# Stepwise mutation of a minibinder against TsaE

The target was TsaE, a tRNA threonylcarbamoyladenosine biosynthesis protein from Pseudomonadota. Its site comprised an exposed loop, the adjoining strands and an acidic helical region.

Target sequence: MADSRDIALPNAAATRSLGARLGAQLATRDVVCIAGNLGAGKTTLARGAIEAWTGQAEEAPSPTFTLVQTYEGPRGELWHVDLYRLQRPEDAWELGLEEAFLEAACIIEWPERLEGQLPRDRLDVKLTAEGEGRRAELTAHGVWRAKLAAI

Starting binder, 85 residues: MLRRRRRRRGRNLYIYAERDGRFVPVFALLRLPSGRFLLQRPGRVLRVFRPGDPVSFAGFPPDEQELLREALDEAVAELAAEAAR

Predicted complex (target, then binder):
């Protein structure tokens, strides 16, 4: 069973579609970590997953100071956490993520800001530029090894 | 008089205050599964607290601080009541 997959993303629609496929596979206690440079498509991927989770298109942007947003869907709660603008690394301890990991699905952008605090059971998605599009490298940890093929 | 509005976006409850004829967001409140609350404010100021813990608005204009504490207390009560239903 492969622990990783590479997926070509020729345009933003492909990125959002991958997000939707990830969102369809998410369940409570699942964690998806999305890494990549600014402009790599992390938020587009996350939006696809959120829309699949909620069954509704995402509307207007949240206020810029919001690091944590939550969404209700038929399968329960999903947390979208964007750590790009975290002022201090120690502030990550105050986000309540440990509780979220137990009781919700989580999508985390800029996961490196959490250093060694990521759950062992997770999917890592690394987005990089590839020509005019992007490439997604998916790496499964723990329970995600069994789920990776369905994406 | 500080005019305020409330908005839900996802499970966050946002409080907006009127500034120069526009409503701007001044904080977002989220009830955590444990019953604690996550407060998010401009400048990426974060505070996790339990009901009854003191929360300071010292960075806001002095004439607004009590109204913002009242708005926070109301938001906490609203989210706690929703969780009890």
């Amino acid at each position: 069973m492969a622990d990783s997959r590479d997926i070509a993303l020729p345009n933003a629609a492909a990125t959002r579609s991958l997000g939707a496929r990830l969102g369809a596979q998410l369940a409570t206690r699942d964690v998806v970590c999305i890494a990549g440079n600014l402009g790599a498509g992390k938020t587009t991927l996350a939006r696809g997953a959120i829309e699949a989770w909620t069954g509704q298109a995402e509307e207007a942007p949240s206020p810029t100071f919001t690091l944590v947003q939550t969404y209700e869907g038929p399968r329960g709660e999903l947390w979208h956490v964007d750590l790009y603008r975290l002022q201090r690394p120690e502030d990550a301890w105050e986000l309540g993520l440990e509780e979220a990991f137990l009781e919700a699905a989580c999508i985390i952008e800029w996961p490196e800001r959490l250093e060694g605090q990521l759950p062992r059971d997770r999917l890592d998605v690394k987005l990089t530029a590839e020509g005019e599009g992007r490439r997604a490298e998916l790496t499964a940890h723990g329970v995600w090894r069994a789920k990776l093929a369905a994406i | 008089m500080l005019r305020r509005r409330r908005r839900r976006r996802g499970r966050n409850l946002y409080i907006y205050a009127e500034r120069d004829g526009r409503f701007v967001p001044v904080f977002a409140l989220l009830r955590l599964p444990s019953g604690r609350f996550l407060l998010q404010r401009p400048g990426r100021v974060l505070r996790v607290f339990r009901p009854g813990d003191p929360v300071s608005f010292a960075g806001f204009p002095p004439d607004e601080q009590e109204l913002l504490r009242e708005a926070l207390d109301e938001a906490v009560a609203e989210l706690a009541a929703e969780a009890a239903r």

On the target, the loop carrying Pro63 and Phe65 led into the strand from Val68 to Glu72, while the helical region presented Glu94, Leu95 and Glu99. All structures and binding effects were model predictions, and experiments might show otherwise. Each step mutated the running best, which was replaced only where stated.

Step 1. If p.Arg9Met were made, binding would probably be little changed. Binder Arg9, in the first strand, had lain against target Ala60 and Pro61 and hydrogen-bonded to their backbone. Methionine, whose side chain cannot donate such bonds, rested on target Ser62 instead, suggesting that they were dispensable.

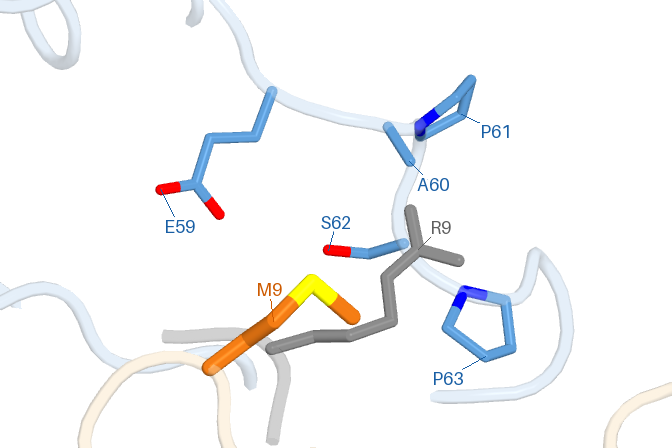
Binder p.Arg9Met beside target Glu59 to Pro63, with the old side chain gray, the new one orange and target residues blue. Dashes in these pictures mark polar contacts in a single prediction; the text follows the consensus of the predictions, so the two can differ.

Step 2. The mutation p.Pro42Val appeared highly detrimental to predicted binding. Binder Pro42 had sat in a loop against target Phe65, and the variant could not be placed reliably. Because valine is also nonpolar, the ring shape or backbone restraint of proline probably mattered.

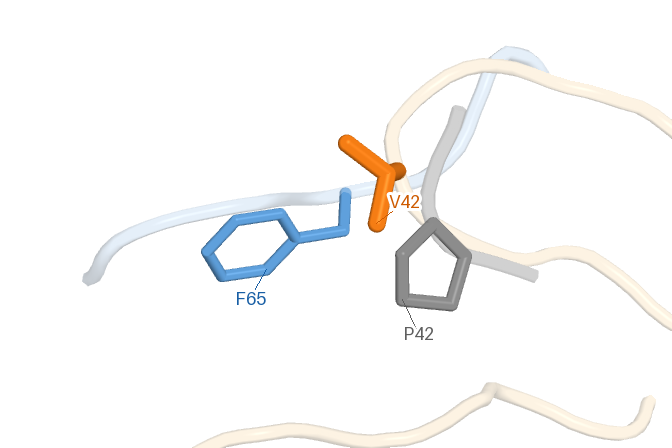
Binder p.Pro42Val and target Phe65.

Step 3. The computed effect of p.Arg9Trp left target engagement comparable to the running best. Tryptophan kept the hydrogen bond to the backbone of target Ala60 and covered Pro61, Ser62 and Pro63, while binder Ala28 met target Phe65. Broader coverage of the loop brought no evident advantage.

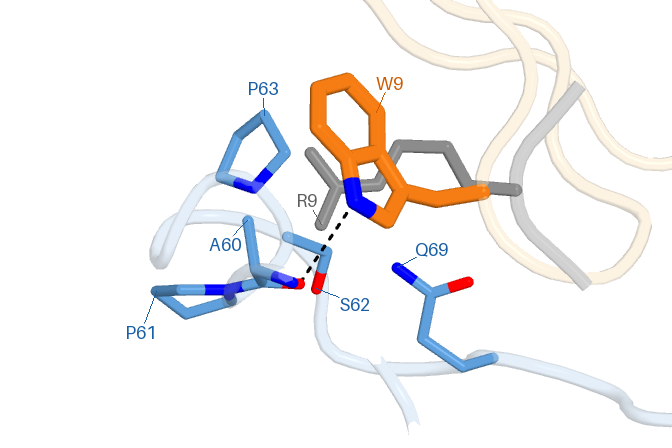
Binder p.Arg9Trp with target Ala60 to Pro63 and Gln69.

Step 4. For p.Arg9Val, the predicted call was essentially no change in binding. The short side chain gave up the backbone hydrogen bonds and only grazed target Glu59, Ala60, Pro61, Gln69 and Tyr71, again implying that arginine had contributed little overall.

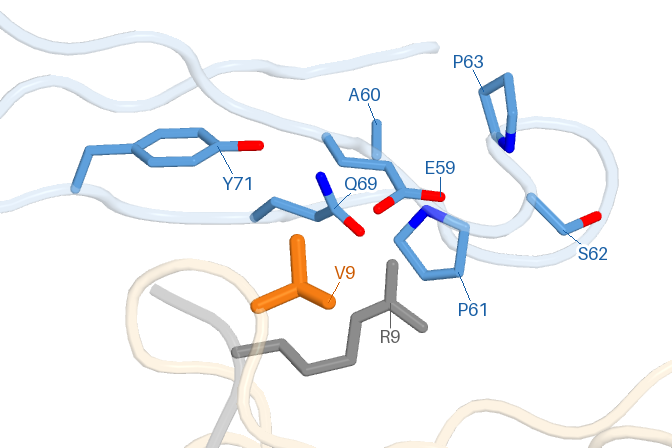
Binder p.Arg9Val with target Glu59 to Pro63, Gln69 and Tyr71.

Step 5. After p.Arg9Gln, the binder was predicted to hold the target far more tightly, and the mutation was carried forward. Glutamine exchanged the contacts with target Ala60 and Pro61 for a hydrogen bond to Ser62 and packing against Tyr71. Binder Asn12 gained hydrogen bonds to target Thr70, and binder Arg7 bonded to the backbone of target Pro61. Together these apparently outweighed the lost contacts of binder Arg11 with target Glu72 and binder Tyr14 with target Phe65 and Thr66.

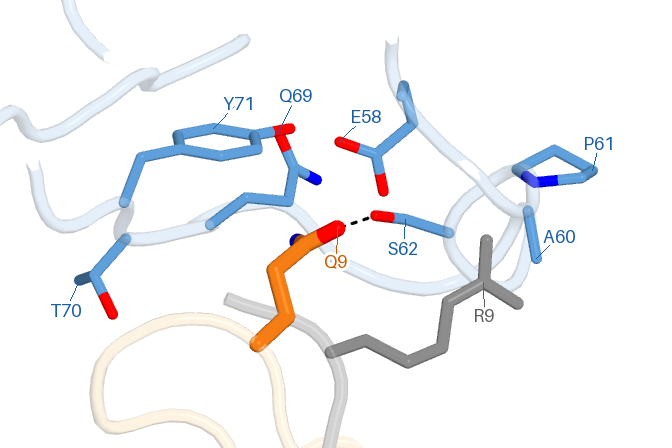
Binder p.Arg9Gln among target residues including Ala60, Pro61, Ser62 and Tyr71.

Step 6. If p.Ser34Val were made, binding would probably be severely compromised. Binder Ser34 had only brushed target Glu99 in the running best, yet the variant yielded no dependable complex. That contact did not explain the result, although a branched, nonpolar residue may have suited this binder loop poorly.

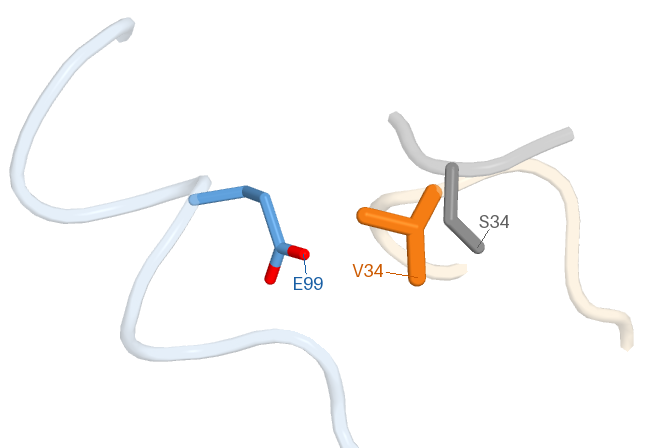
Binder p.Ser34Val, laid onto the earlier design's pose, with target Glu99.

Step 7. The mutation p.Arg41Phe appeared detrimental to modelled binding. Both side chains at this loop position made only marginal contact with target Phe65. Binder Tyr14 and Ala28 settled against that ring, but binder Gln9 lost target Ser62 and Tyr71, and binder Arg7 lost target Pro61, suggesting an indirect cost.

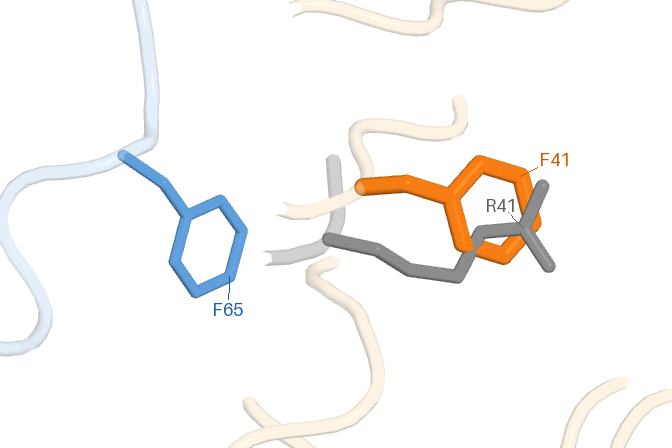
Binder p.Arg41Phe and target Phe65.

Step 8. The predicted effect of p.Tyr16Ala was greatly reduced target engagement. Binder Tyr16, in the second strand, had skimmed target Pro63, whereas alanine made no persistent contact. Binder Arg11 regained its salt bridge to target Glu72, but binder Arg7 and Gln9 lost their contacts. The aromatic ring may have supported the binder's own sheet.

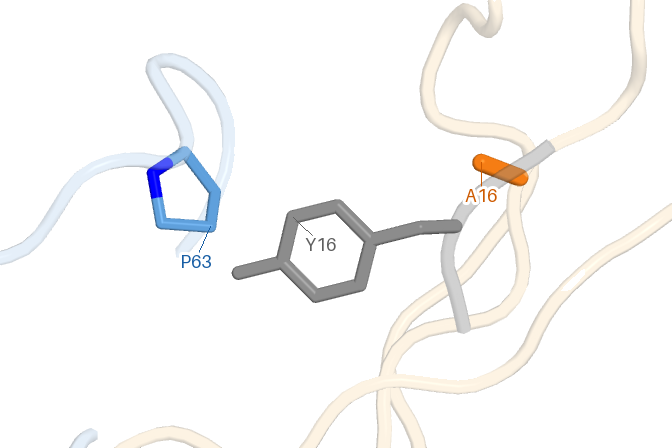
Binder p.Tyr16Ala and target Pro63.

Step 9. For p.Phe27His, the predicted call was much weaker binding. Binder Phe27, in the third strand, had lain at the fringe of target Phe65, and no reliable arrangement emerged with histidine. The smaller, more polar ring possibly disturbed packing within the binder.

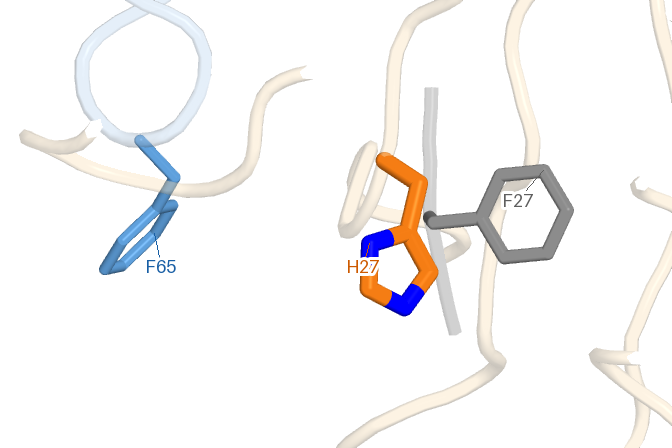
Binder p.Phe27His and target Phe65.

Step 10. After p.Asn12Phe, the binder was expected to hold the target far more loosely. Binder Asn12 had hydrogen-bonded to the backbone of target Val68 and Thr70 and to the Thr70 side chain. Phenylalanine lay against both residues but could not satisfy their polar groups, a likely cause of the decline. The contacts of binder Arg7 and Gln9 also disappeared.

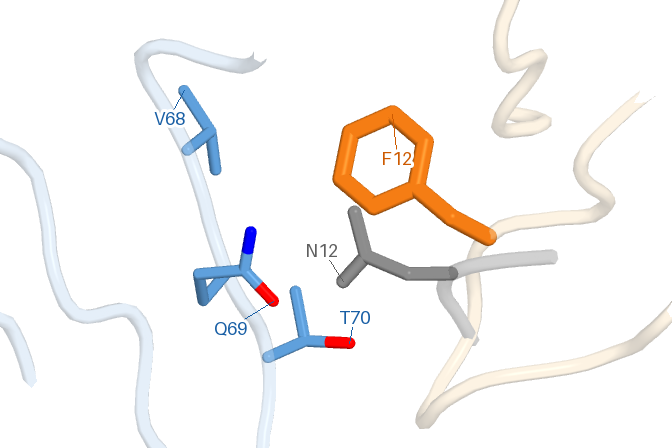
Binder p.Asn12Phe with target Val68, Gln69 and Thr70.

Step 11. If p.Pro42Tyr were made, binding would probably be greatly impaired. Whereas proline had rested on target Phe65, the tyrosine variant had no trustworthy placement. As with valine, this pointed to a need for proline's particular geometry in the binder loop.

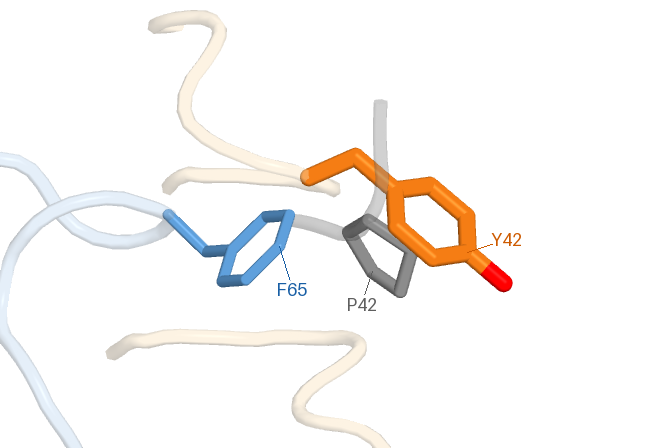
Binder p.Pro42Tyr and target Phe65.

Step 12. The mutation p.Phe27Tyr appeared strongly detrimental to computed binding. Contact with target Phe65 stayed slight, but binder Gln9 left target Tyr71 and binder Asn12 lost its bonds to target Thr70. Taken with the histidine result, this suggested that the position tolerated added polarity poorly.

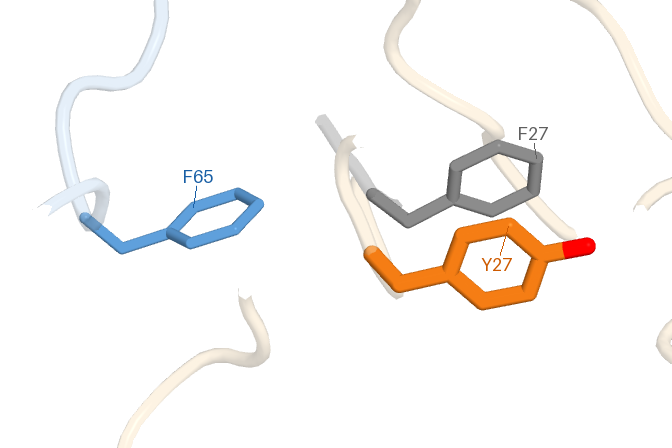
Binder p.Phe27Tyr and target Phe65.

Step 13. The modelled effect of p.Arg7Met was reduced engagement relative to the running best. Binder Arg7, in the first strand, had donated a hydrogen bond to the backbone of target Pro61, while methionine found no lasting partner. Binder Gln9 and Asn12 also lost their respective contacts with target Tyr71 and Thr70, so the arginine may have helped align them.

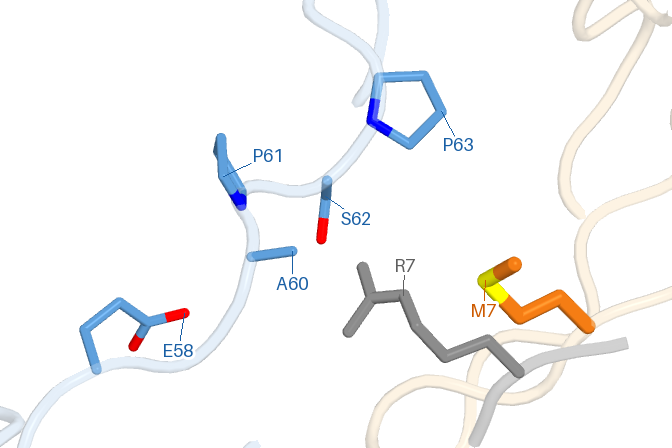
Binder p.Arg7Met with target Glu58 and Ala60 to Pro63.

Step 14. For p.Gln9Asp, the predicted call was a large loss of binding. Aspartate retained the hydrogen bond to target Ser62 but not the packing against Tyr71, and binder Asn12 lost its bonds to target Thr70. Shorter reach, and a negative charge near target Glu59, were plausible causes.

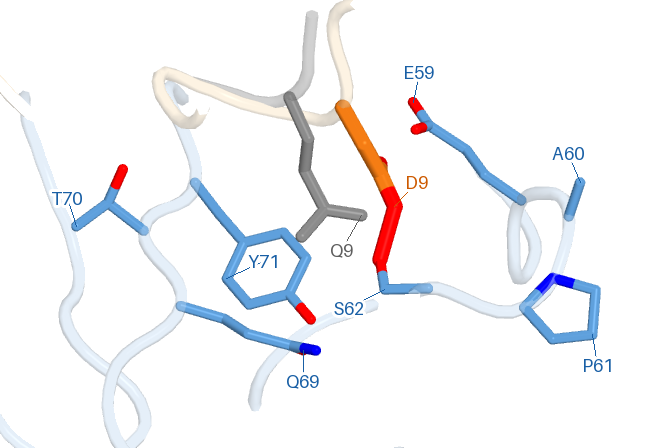
Binder p.Gln9Asp among target residues including Glu59, Ser62, Thr70 and Tyr71.

Step 15. After p.Ala28Ser, the binder was predicted to hold the target more tightly, and this mutation joined p.Arg9Gln in the running best. Serine, like alanine at this third-strand position, touched target Phe65 and Thr66 only lightly. Binder Arg7, Gln9 and Leu30 lost contacts with target Pro61, Ser62 and Thr70, respectively. The contacts therefore did not account for the gain.

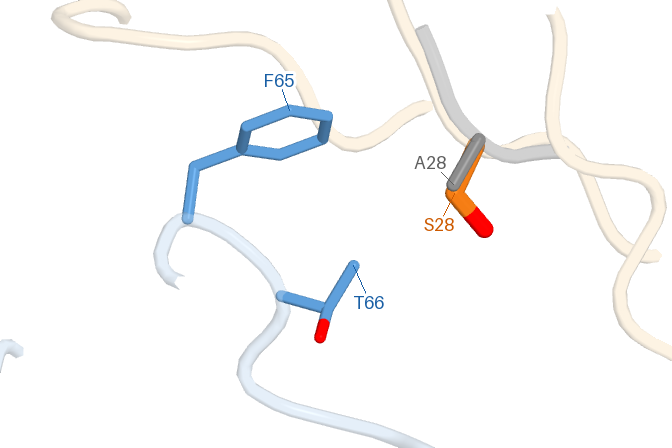
Binder p.Ala28Ser with target Phe65 and Thr66.

Step 16. If p.Arg36Ile were made, binding would probably be much weaker. Binder Arg36, in the fourth strand, had formed a salt bridge with target Glu99, and the isoleucine variant could not be positioned with confidence. A positive charge probably helped anchor the binder to the acidic helical region.

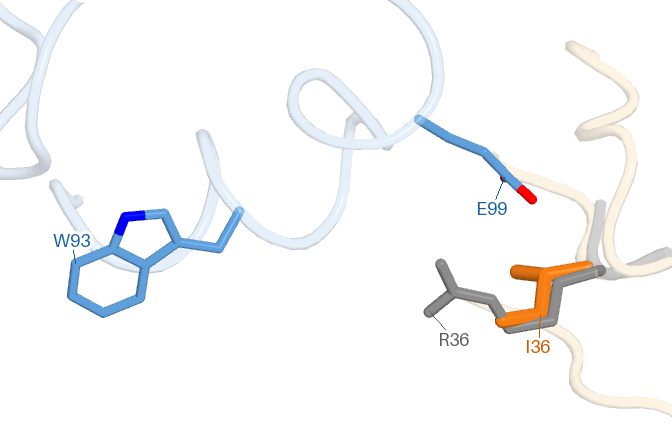
Binder p.Arg36Ile with target Trp93 and Glu99.

Step 17. The reversion p.Gln9Arg appeared detrimental to predicted binding. Arginine formed a salt bridge with target Glu58 and contacted Ala60, Pro61, Ser62 and Gln69, but gave up Tyr71. Binder Pro33 also parted from target Trp79. The more extensive contacts of arginine seemingly did not compensate for those lost.

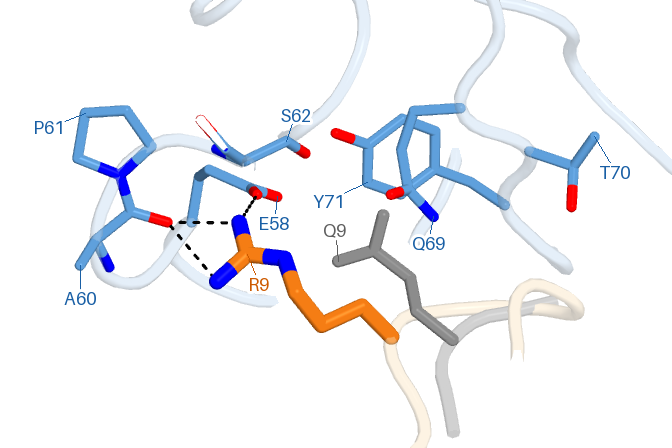
Binder p.Gln9Arg among target residues including Glu58, Ala60, Gln69 and Tyr71.

Step 18. The computed effect of p.Gln40Leu was sharply reduced target engagement. Binder Gln40, in the fourth strand, had lain across target Phe65 and Thr66 and hydrogen-bonded to the backbone of Leu67 and Val68. Leucine scarcely reached target Thr66. Binder Tyr14 and Pro25 lost target Pro63, and binder Leu38 lost target Val68, suggesting that the amide had kept the wider interface in register.

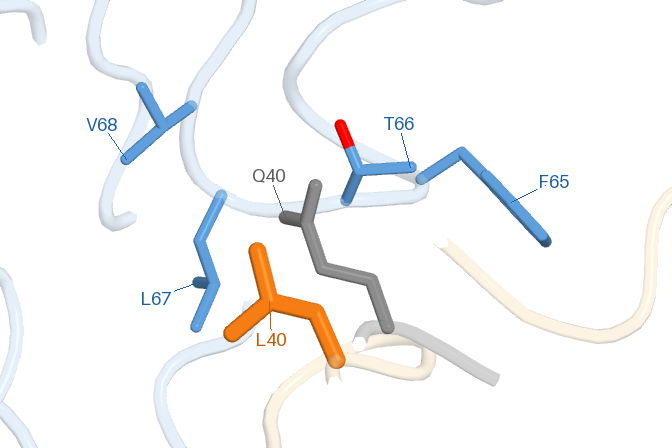
Binder p.Gln40Leu with target Phe65 to Val68.

The best design overall was p.Arg9Gln/p.Ala28Ser, which was predicted to bind far better than the starting binder and had a confidently modelled interface.

Final sequence: MLRRRRRRQGRNLYIYAERDGRFVPVFSLLRLPSGRFLLQRPGRVLRVFRPGDPVSFAGFPPDEQELLREALDEAVAELAAEAAR

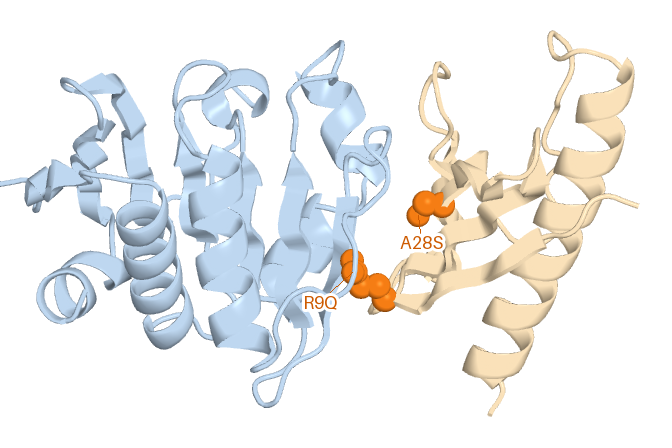
The whole final complex, with the target pale blue, the binder pale orange and the side chains of binder Gln9 and Ser28 as orange spheres.

The predictions favored a binder that met the target's exposed backbone with amide side chains, Asn12 and Gln40, and paired Arg36 with target Glu99. Hydrophobic replacements at all three were strongly disfavored. At binder position 9 they favored glutamine, neutral and long enough to lie against target Tyr71. Methionine, tryptophan and valine there merely matched arginine, and aspartate fell far below glutamine. Serine was preferred to alanine at binder position 28, for reasons that remained unclear.

Nonpolar contact came from binder Tyr14, Pro25 and Pro42 around target Pro63 and Phe65, and from binder Leu38 and Leu46 around target Leu95, although of these only Pro42 was varied. The predictions argued against replacing that proline, adding polarity at binder Phe27, truncating binder Tyr16, or putting hydrophobic residues in place of binder Arg7, Ser34 or Arg41, even where direct contact with the target was slight.